A lone phenylalanine sits among the acidic and aliphatic side chains of this site, where strands and helices meet on a GCN5-related N-acetyl-transferase from Agrococcus jejuensis. The binder is a 120-residue nanobody. All structures and outcomes here are computed predictions, and none comes from an experiment.

Target sequence: MRSHPSPPDGTTDAADSRQPLVSRRAPPYPGCMSESPEVEIVDAAEQGRFELRVGGELVSFVDYADHDGRRAFPHTQTYPEFGGRGYGTQVVRAALDEAVAAGRSVVPSCPFVRAVVQQHPAEYGALVA

Starting nanobody: QVQLQESGGGLVQPGGSLRLSCAASGSFSRVNVMGWYRQTPGNQRELVATIGSYRAKKYADSLKGRFTISRENAENTVYLQMNSLKPEDTAIYYCKYHALVGRGRQAEYWGQGTQVTVSS

Numbering runs sequentially along each chain and follows no antibody scheme. Each round changes the working design, the best so far, and is compared with it.

## Round 1: R30→S and A99→S

Q: Binder R30 in CDR1 forms a salt bridge with target E123 and rests against it, near the target's likewise positive R93. Binder A99 in CDR3 has no consistent contact. If R30→S and A99→S were made, would binding suffer?

A: Yes, binding is predicted to suffer, and the variant cannot be placed reliably on the target. Losing the salt bridge may be responsible, but the two changes cannot be separated.

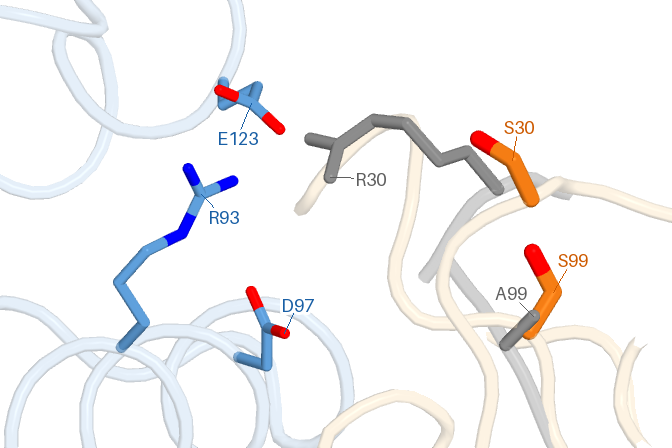
R30→S and A99→S laid onto the earlier pose, with old side chains gray, new ones orange and target R93, D97 and E123 blue. These views use one predicted model apiece and draw its polar contacts as dashes; the text counts only contacts that most of the models share.

## Round 2: R55→V

Q: Binder R55 in CDR2 only grazes target I41. Does R55→V leave binding intact?

A: No, it impairs predicted binding. No dependable placement emerges, and so faint an original contact does not explain the loss.

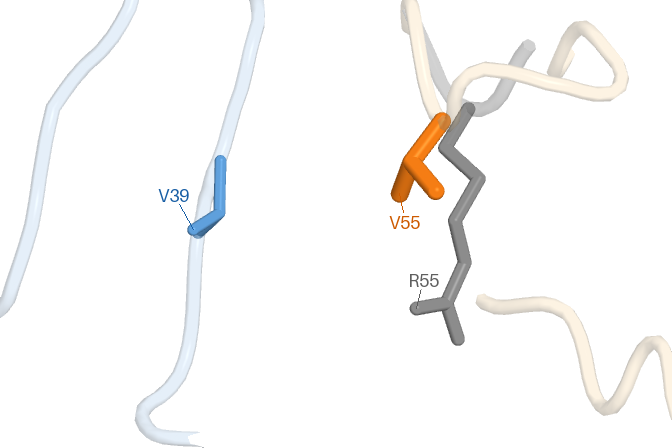
R55→V, shown with target V39.

## Round 3: Y54→V

Q: Binder Y54 in CDR2 lies against R93, A94 and D97 on a target helix. Does Y54→V bring stronger binding than the working design has?

A: No, modelled binding weakens. The new contacts are uncertain, but valine is probably too short to cover the stretch of helix that a ring spans.

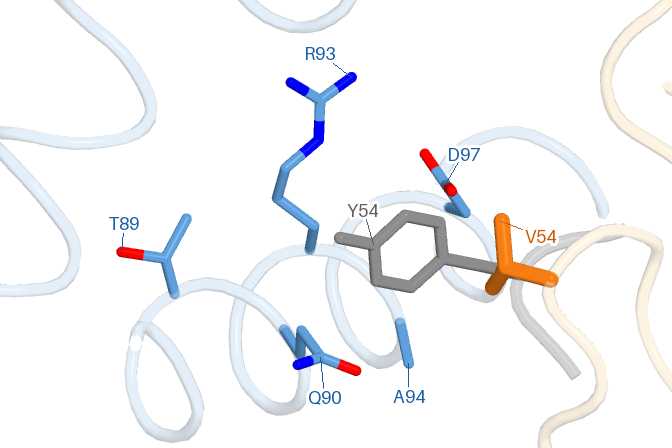
Y54→V, shown with target Q90, R93, A94 and D97.

## Round 4: H98→L

Q: Binder H98 in CDR3 brushes target A101 and A102. Is H98→L worth synthesizing for tighter binding?

A: No, it is expected to bind worse. Leucine might seem a natural partner for alanines, yet the variant has no clear binding position, and the contacts leave the cause open.

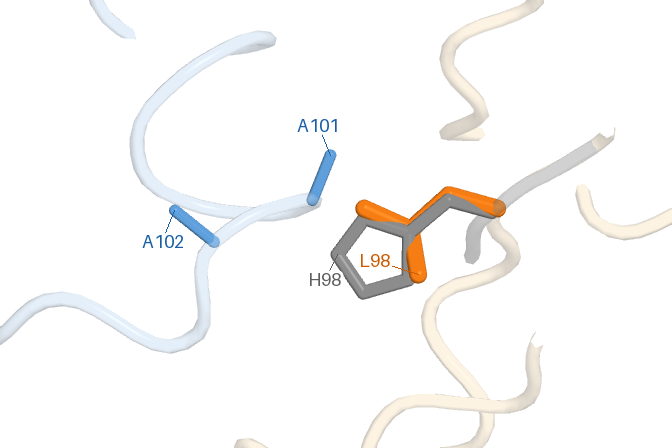
H98→L laid onto the earlier pose, with target A101 and A102.

## Round 5: K57→V and Q106→Y

Q: The backbone of binder K57 in CDR2 hydrogen-bonds to that of target strand residues I41 and D43. Binder Q106 in CDR3 skims target A101, A102 and G103. What do K57→V and Q106→Y do to binding?

A: They weaken it in the prediction, and the arrangement of the complex becomes uncertain. Valine can make the same backbone bonds, so those offer no simple explanation. Either change could be responsible.

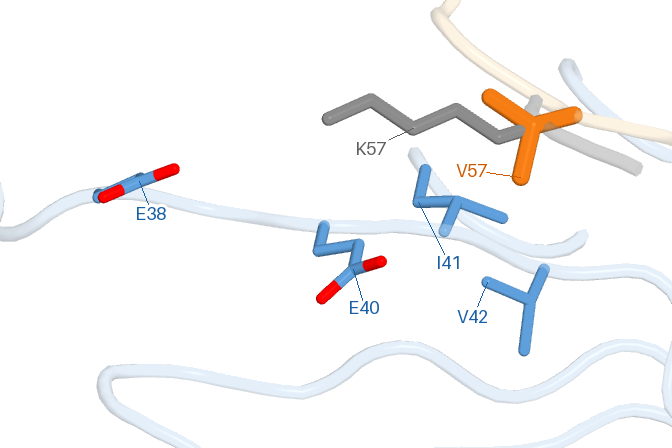
K57→V, shown with target E38, E40, I41 and V42.

## Round 6: Y54→W and K57→H

Q: Binder Y54 covers target R93, A94 and D97, while binder K57 pairs with the backbone of target I41 and D43. If Y54→W and K57→H were made, would binding suffer?

A: Yes, computed binding suffers, with no trustworthy pose. Tryptophan may be too bulky for the helix surface, or histidine may lack the reach and charge that lysine supplies. The starting nanobody is still the working design.

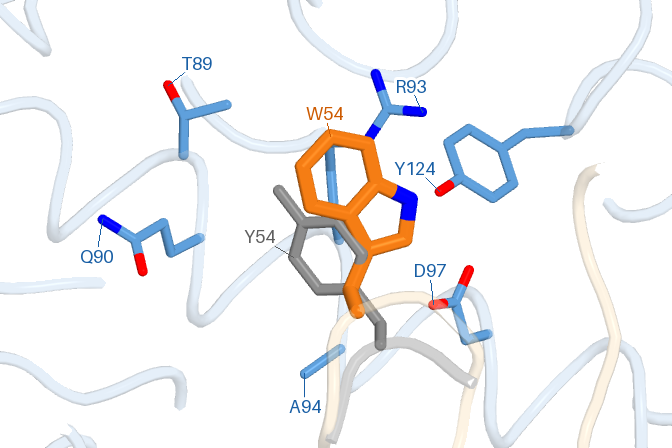
Y54→W, shown with target Q90, R93, A94, D97 and Y124.

## Round 7: V31→A and Y54→F

Q: Binder V31 in CDR1 touches target D97 and V100, and binder Y54 touches target R93, A94 and D97. Do V31→A and Y54→F leave binding intact?

A: Yes, and predicted binding improves greatly, so both join the working design. Binder A31 keeps both partners, while F54 lies on target A94 and D97. Phenylalanine retains the ring without a hydroxyl that may be costly to bury, and alanine may ease crowding. Neither change can be credited alone.

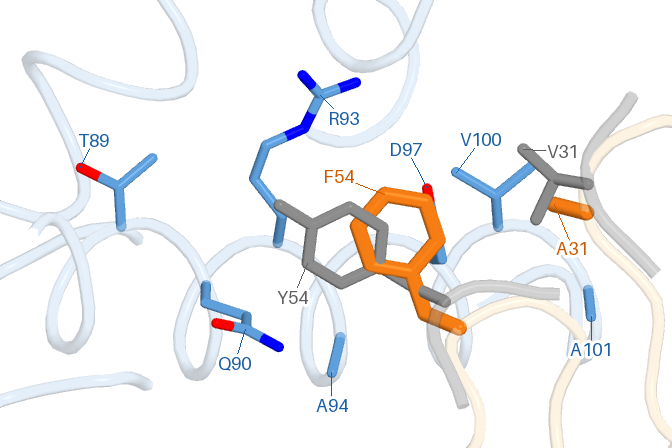
V31→A and Y54→F, shown with target R93, A94, D97 and V100.

## Round 8: K57→T

Q: Binder K57 now has a salt bridge to target E40 as well as its backbone bonds to target I41 and D43. Does K57→T bring stronger binding?

A: No, modelled binding weakens sharply. Threonine keeps both backbone bonds but loses the salt bridge. This suggests that the long, positive side chain matters in its own right beside this acidic strand.

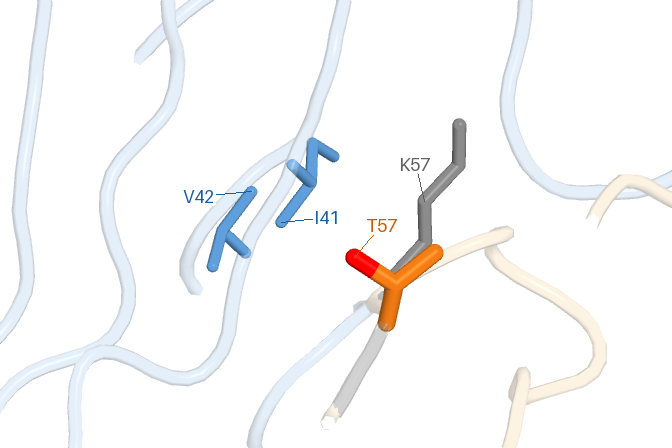
K57→T with the old binder laid onto the new pose, alongside target I41 and V42.

## Round 9: K58→Y

Q: Binder K58 in CDR2 leans on target D43. Is K58→Y worth making if the goal is tighter binding?

A: No, it is predicted to bind far worse, and its contacts cannot be assigned with confidence. A flexible, positive lysine plausibly suits the negative aspartate better than a bulky, neutral ring does.

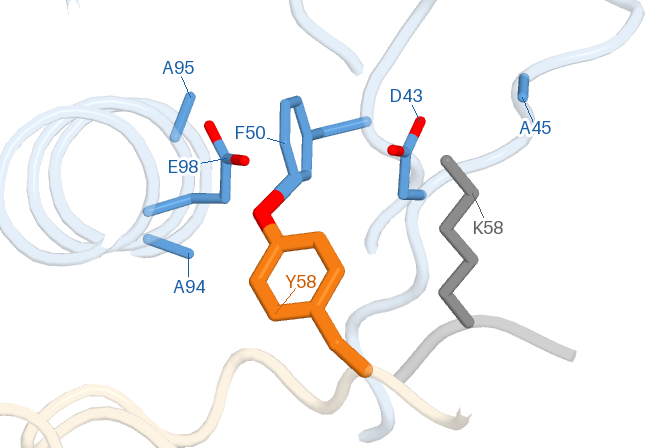
K58→Y, shown with target D43, A45, F50 and E98.

## Round 10: A56→L

Q: Binder A56 in CDR2 touches target F50, the site's phenylalanine. What does A56→L do to binding?

A: It strengthens predicted binding and is carried forward. Leucine reaches target I41, V42, F50 and E98, probably filling a largely nonpolar space between strands and helix.

The nanobody also shifts. Binder F54 meets target Q90, binder R55 gains a backbone hydrogen bond with target I41, and binder L100 settles on target A101. Meanwhile, binder R30 stops packing against target E123, though their salt bridge stays, and binder A31 leaves target D97 and V100. The gain may reflect this whole rearrangement.

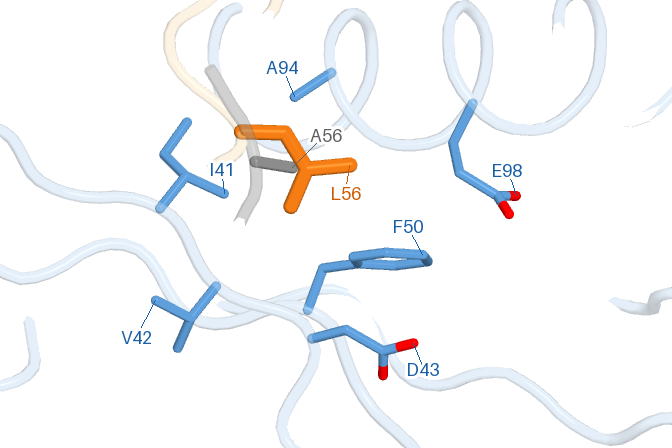
A56→L, shown with target I41, V42, F50 and E98.

## Round 11: L56→P

Q: Binder L56 nestles among target I41, V42, F50 and E98. If L56→P were made, would binding suffer?

A: Yes, it is expected to suffer badly, and no convincing pose remains. Proline lacks leucine's reach, and its rigid ring may distort the backbone where both neighbours hydrogen-bond to the target strand.

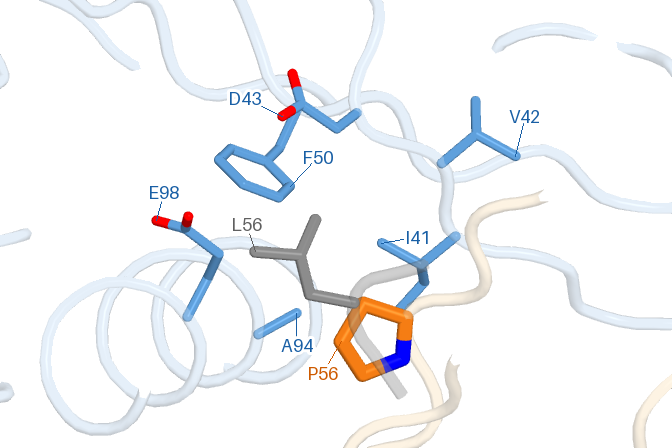
L56→P, shown with target I41, V42, F50 and E98.

## Round 12: K57→F

Q: Binder K57 now lies along target E40 and bonds to the backbone of target I41. Does K57→F leave binding intact?

A: No, it severely impairs computed binding. The variant's placement is unresolved, but an uncharged ring seems a poor substitute for lysine next to a glutamate.

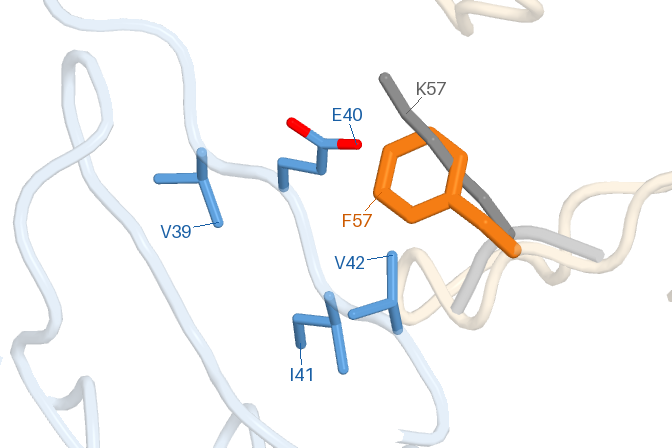
K57→F laid onto the earlier pose, with target V39, E40, I41 and V42.

## Round 13: L100→F

Q: Binder L100 in CDR3 rests on target A101. Does L100→F give stronger binding than the working design has?

A: No, predicted binding is much weaker, with no reliable structure for the complex. The larger, stiffer ring may not fit where leucine sits close against the helix.

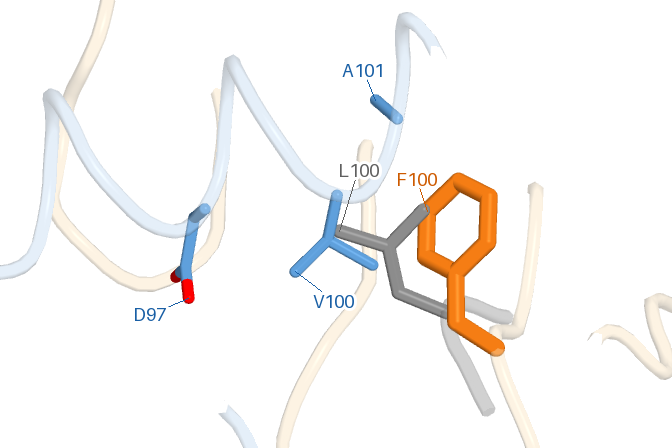
L100→F laid onto the earlier pose, with target D97, V100 and A101.

## Round 14: R30→I

Q: Binder R30 still pairs with the negative E123 of the target while sitting near its positive R93. Is R30→I worth synthesizing for tighter binding?

A: No, it is expected to bind far worse. Isoleucine hardly reaches either residue, and the nanobody moves. Binder F54 loses target Q90 and D97, and binder R55 loses its backbone bond to target I41. The salt bridge apparently steadies the pose enough to outweigh any repulsion from target R93.

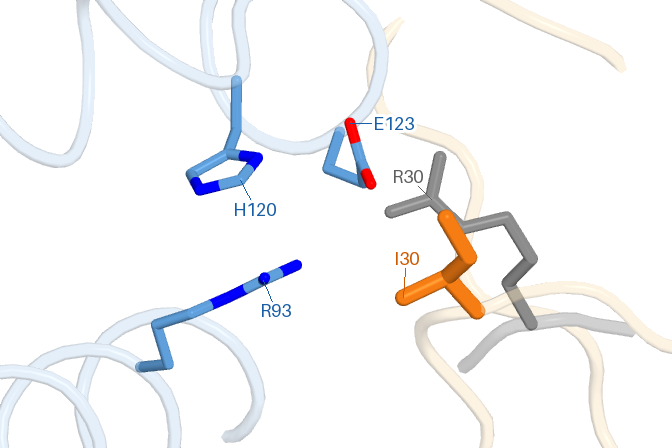
R30→I, shown with target R93, H120 and E123.

## Round 15: R30→D

Q: Binder R30 has an opposite charge in target E123 and a like charge in target R93. What does reversing its charge with R30→D do to binding?

A: It greatly weakens modelled binding. Aspartate ends up near the negative target E123 and forms no salt bridge with target R93. The pose shifts, taking binder F54 off target Q90. Attraction has probably turned into repulsion.

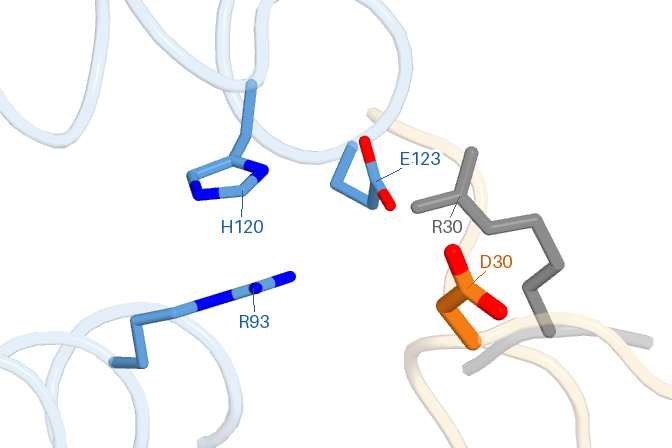
R30→D, shown with target R93, H120 and E123.

## Round 16: G102→A

Q: Binder G102 in CDR3 makes only glancing contact with target V100. If G102→A were made, would binding suffer?

A: No, predicted binding actually improves, and the change enters the working design. Alanine sits against target V100. Its methyl group likely adds a nonpolar contact, and it may also make the loop less floppy.

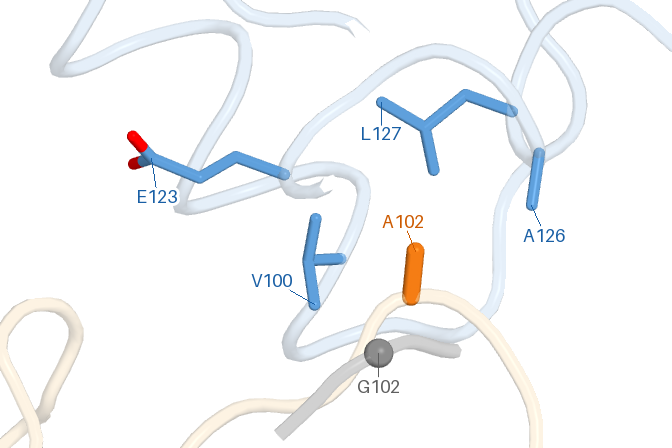
G102→A, shown with target V100, E123, A126 and L127.

## Round 17: K57→T

Q: In this working design, binder K57 lies against target E40, forms a salt bridge with it and bonds to the backbone of target I41. Does K57→T leave binding intact here?

A: No, computed binding is heavily impaired, and this time the variant cannot be placed with confidence. As in round 8, the likely cause is that short, neutral threonine cannot replace the charge pair.

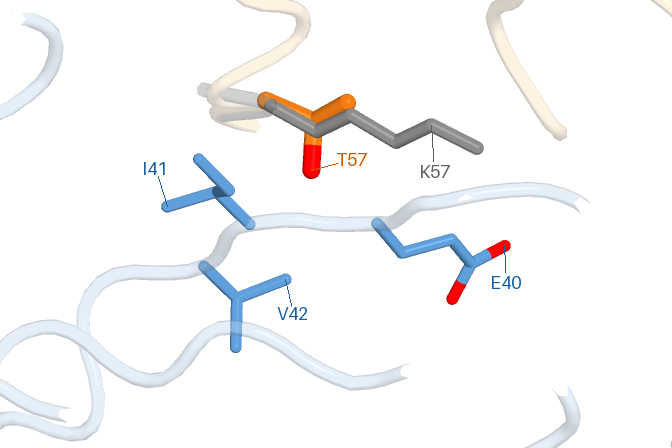
K57→T laid onto the earlier pose, with target E40, I41 and V42.

## What this target wants

The best design overall comes from round 16 and carries V31→A, Y54→F, A56→L and G102→A. It is predicted to bind far better than the starting nanobody, and its interface is modelled with confidence.

Final sequence: QVQLQESGGGLVQPGGSLRLSCAASGSFSRANVMGWYRQTPGNQRELVATIGSFRLKKYADSLKGRFTISRENAENTVYLQMNSLKPEDTAIYYCKYHALVARGRQAEYWGQGTQVTVSS

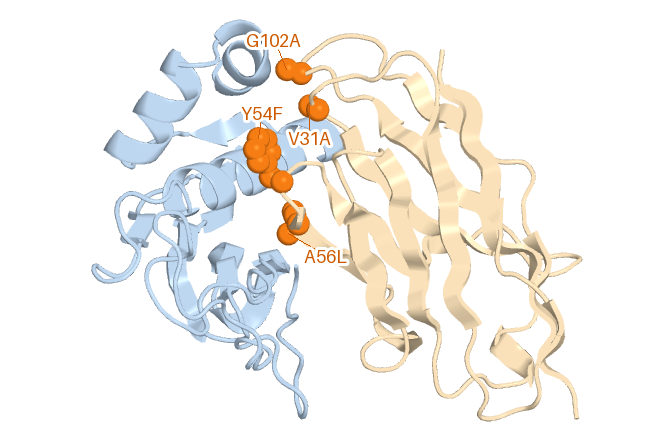
The whole final complex, with the target pale blue, the binder pale orange and side chains that differ from the start as orange spheres.

Along the target's strands, the predictions favor a CDR2 that combines backbone pairing with well-matched side chains. Binder R55 and K57 both hydrogen-bond to the backbone of target I41. Between them, leucine at 56 fits against target I41, V42, F50 and E98, while lysine at 57 supplies a positive partner for target E40.

On the helices, they favor phenylalanine at binder position 54, covering target Q90, R93, A94 and D97, although its benefit is seen only together with alanine at 31. Binder position 30 does best with a long, positive side chain: its arginine ends with salt bridges to target D97 and E123 and a hydrogen bond to target Y124.

In CDR3, modest nonpolar side chains are favored at two positions, with binder L100 on target D97 and A101, and binder A102 on target V100. Around them, binder H98 touches target A101, binder R103 touches target A126, and binder Q106 hydrogen-bonds to the backbone of target V100.

The predictions argue against removing the binder's positive residues at 30, 55, 57 and 58, even where contact looks slight. They also disfavor valine at 54, proline at 56, leucine at 98 and phenylalanine at 100. Overall, they favor keeping the charge pairs and strand pairing while adding nonpolar bulk only where the target has room for it.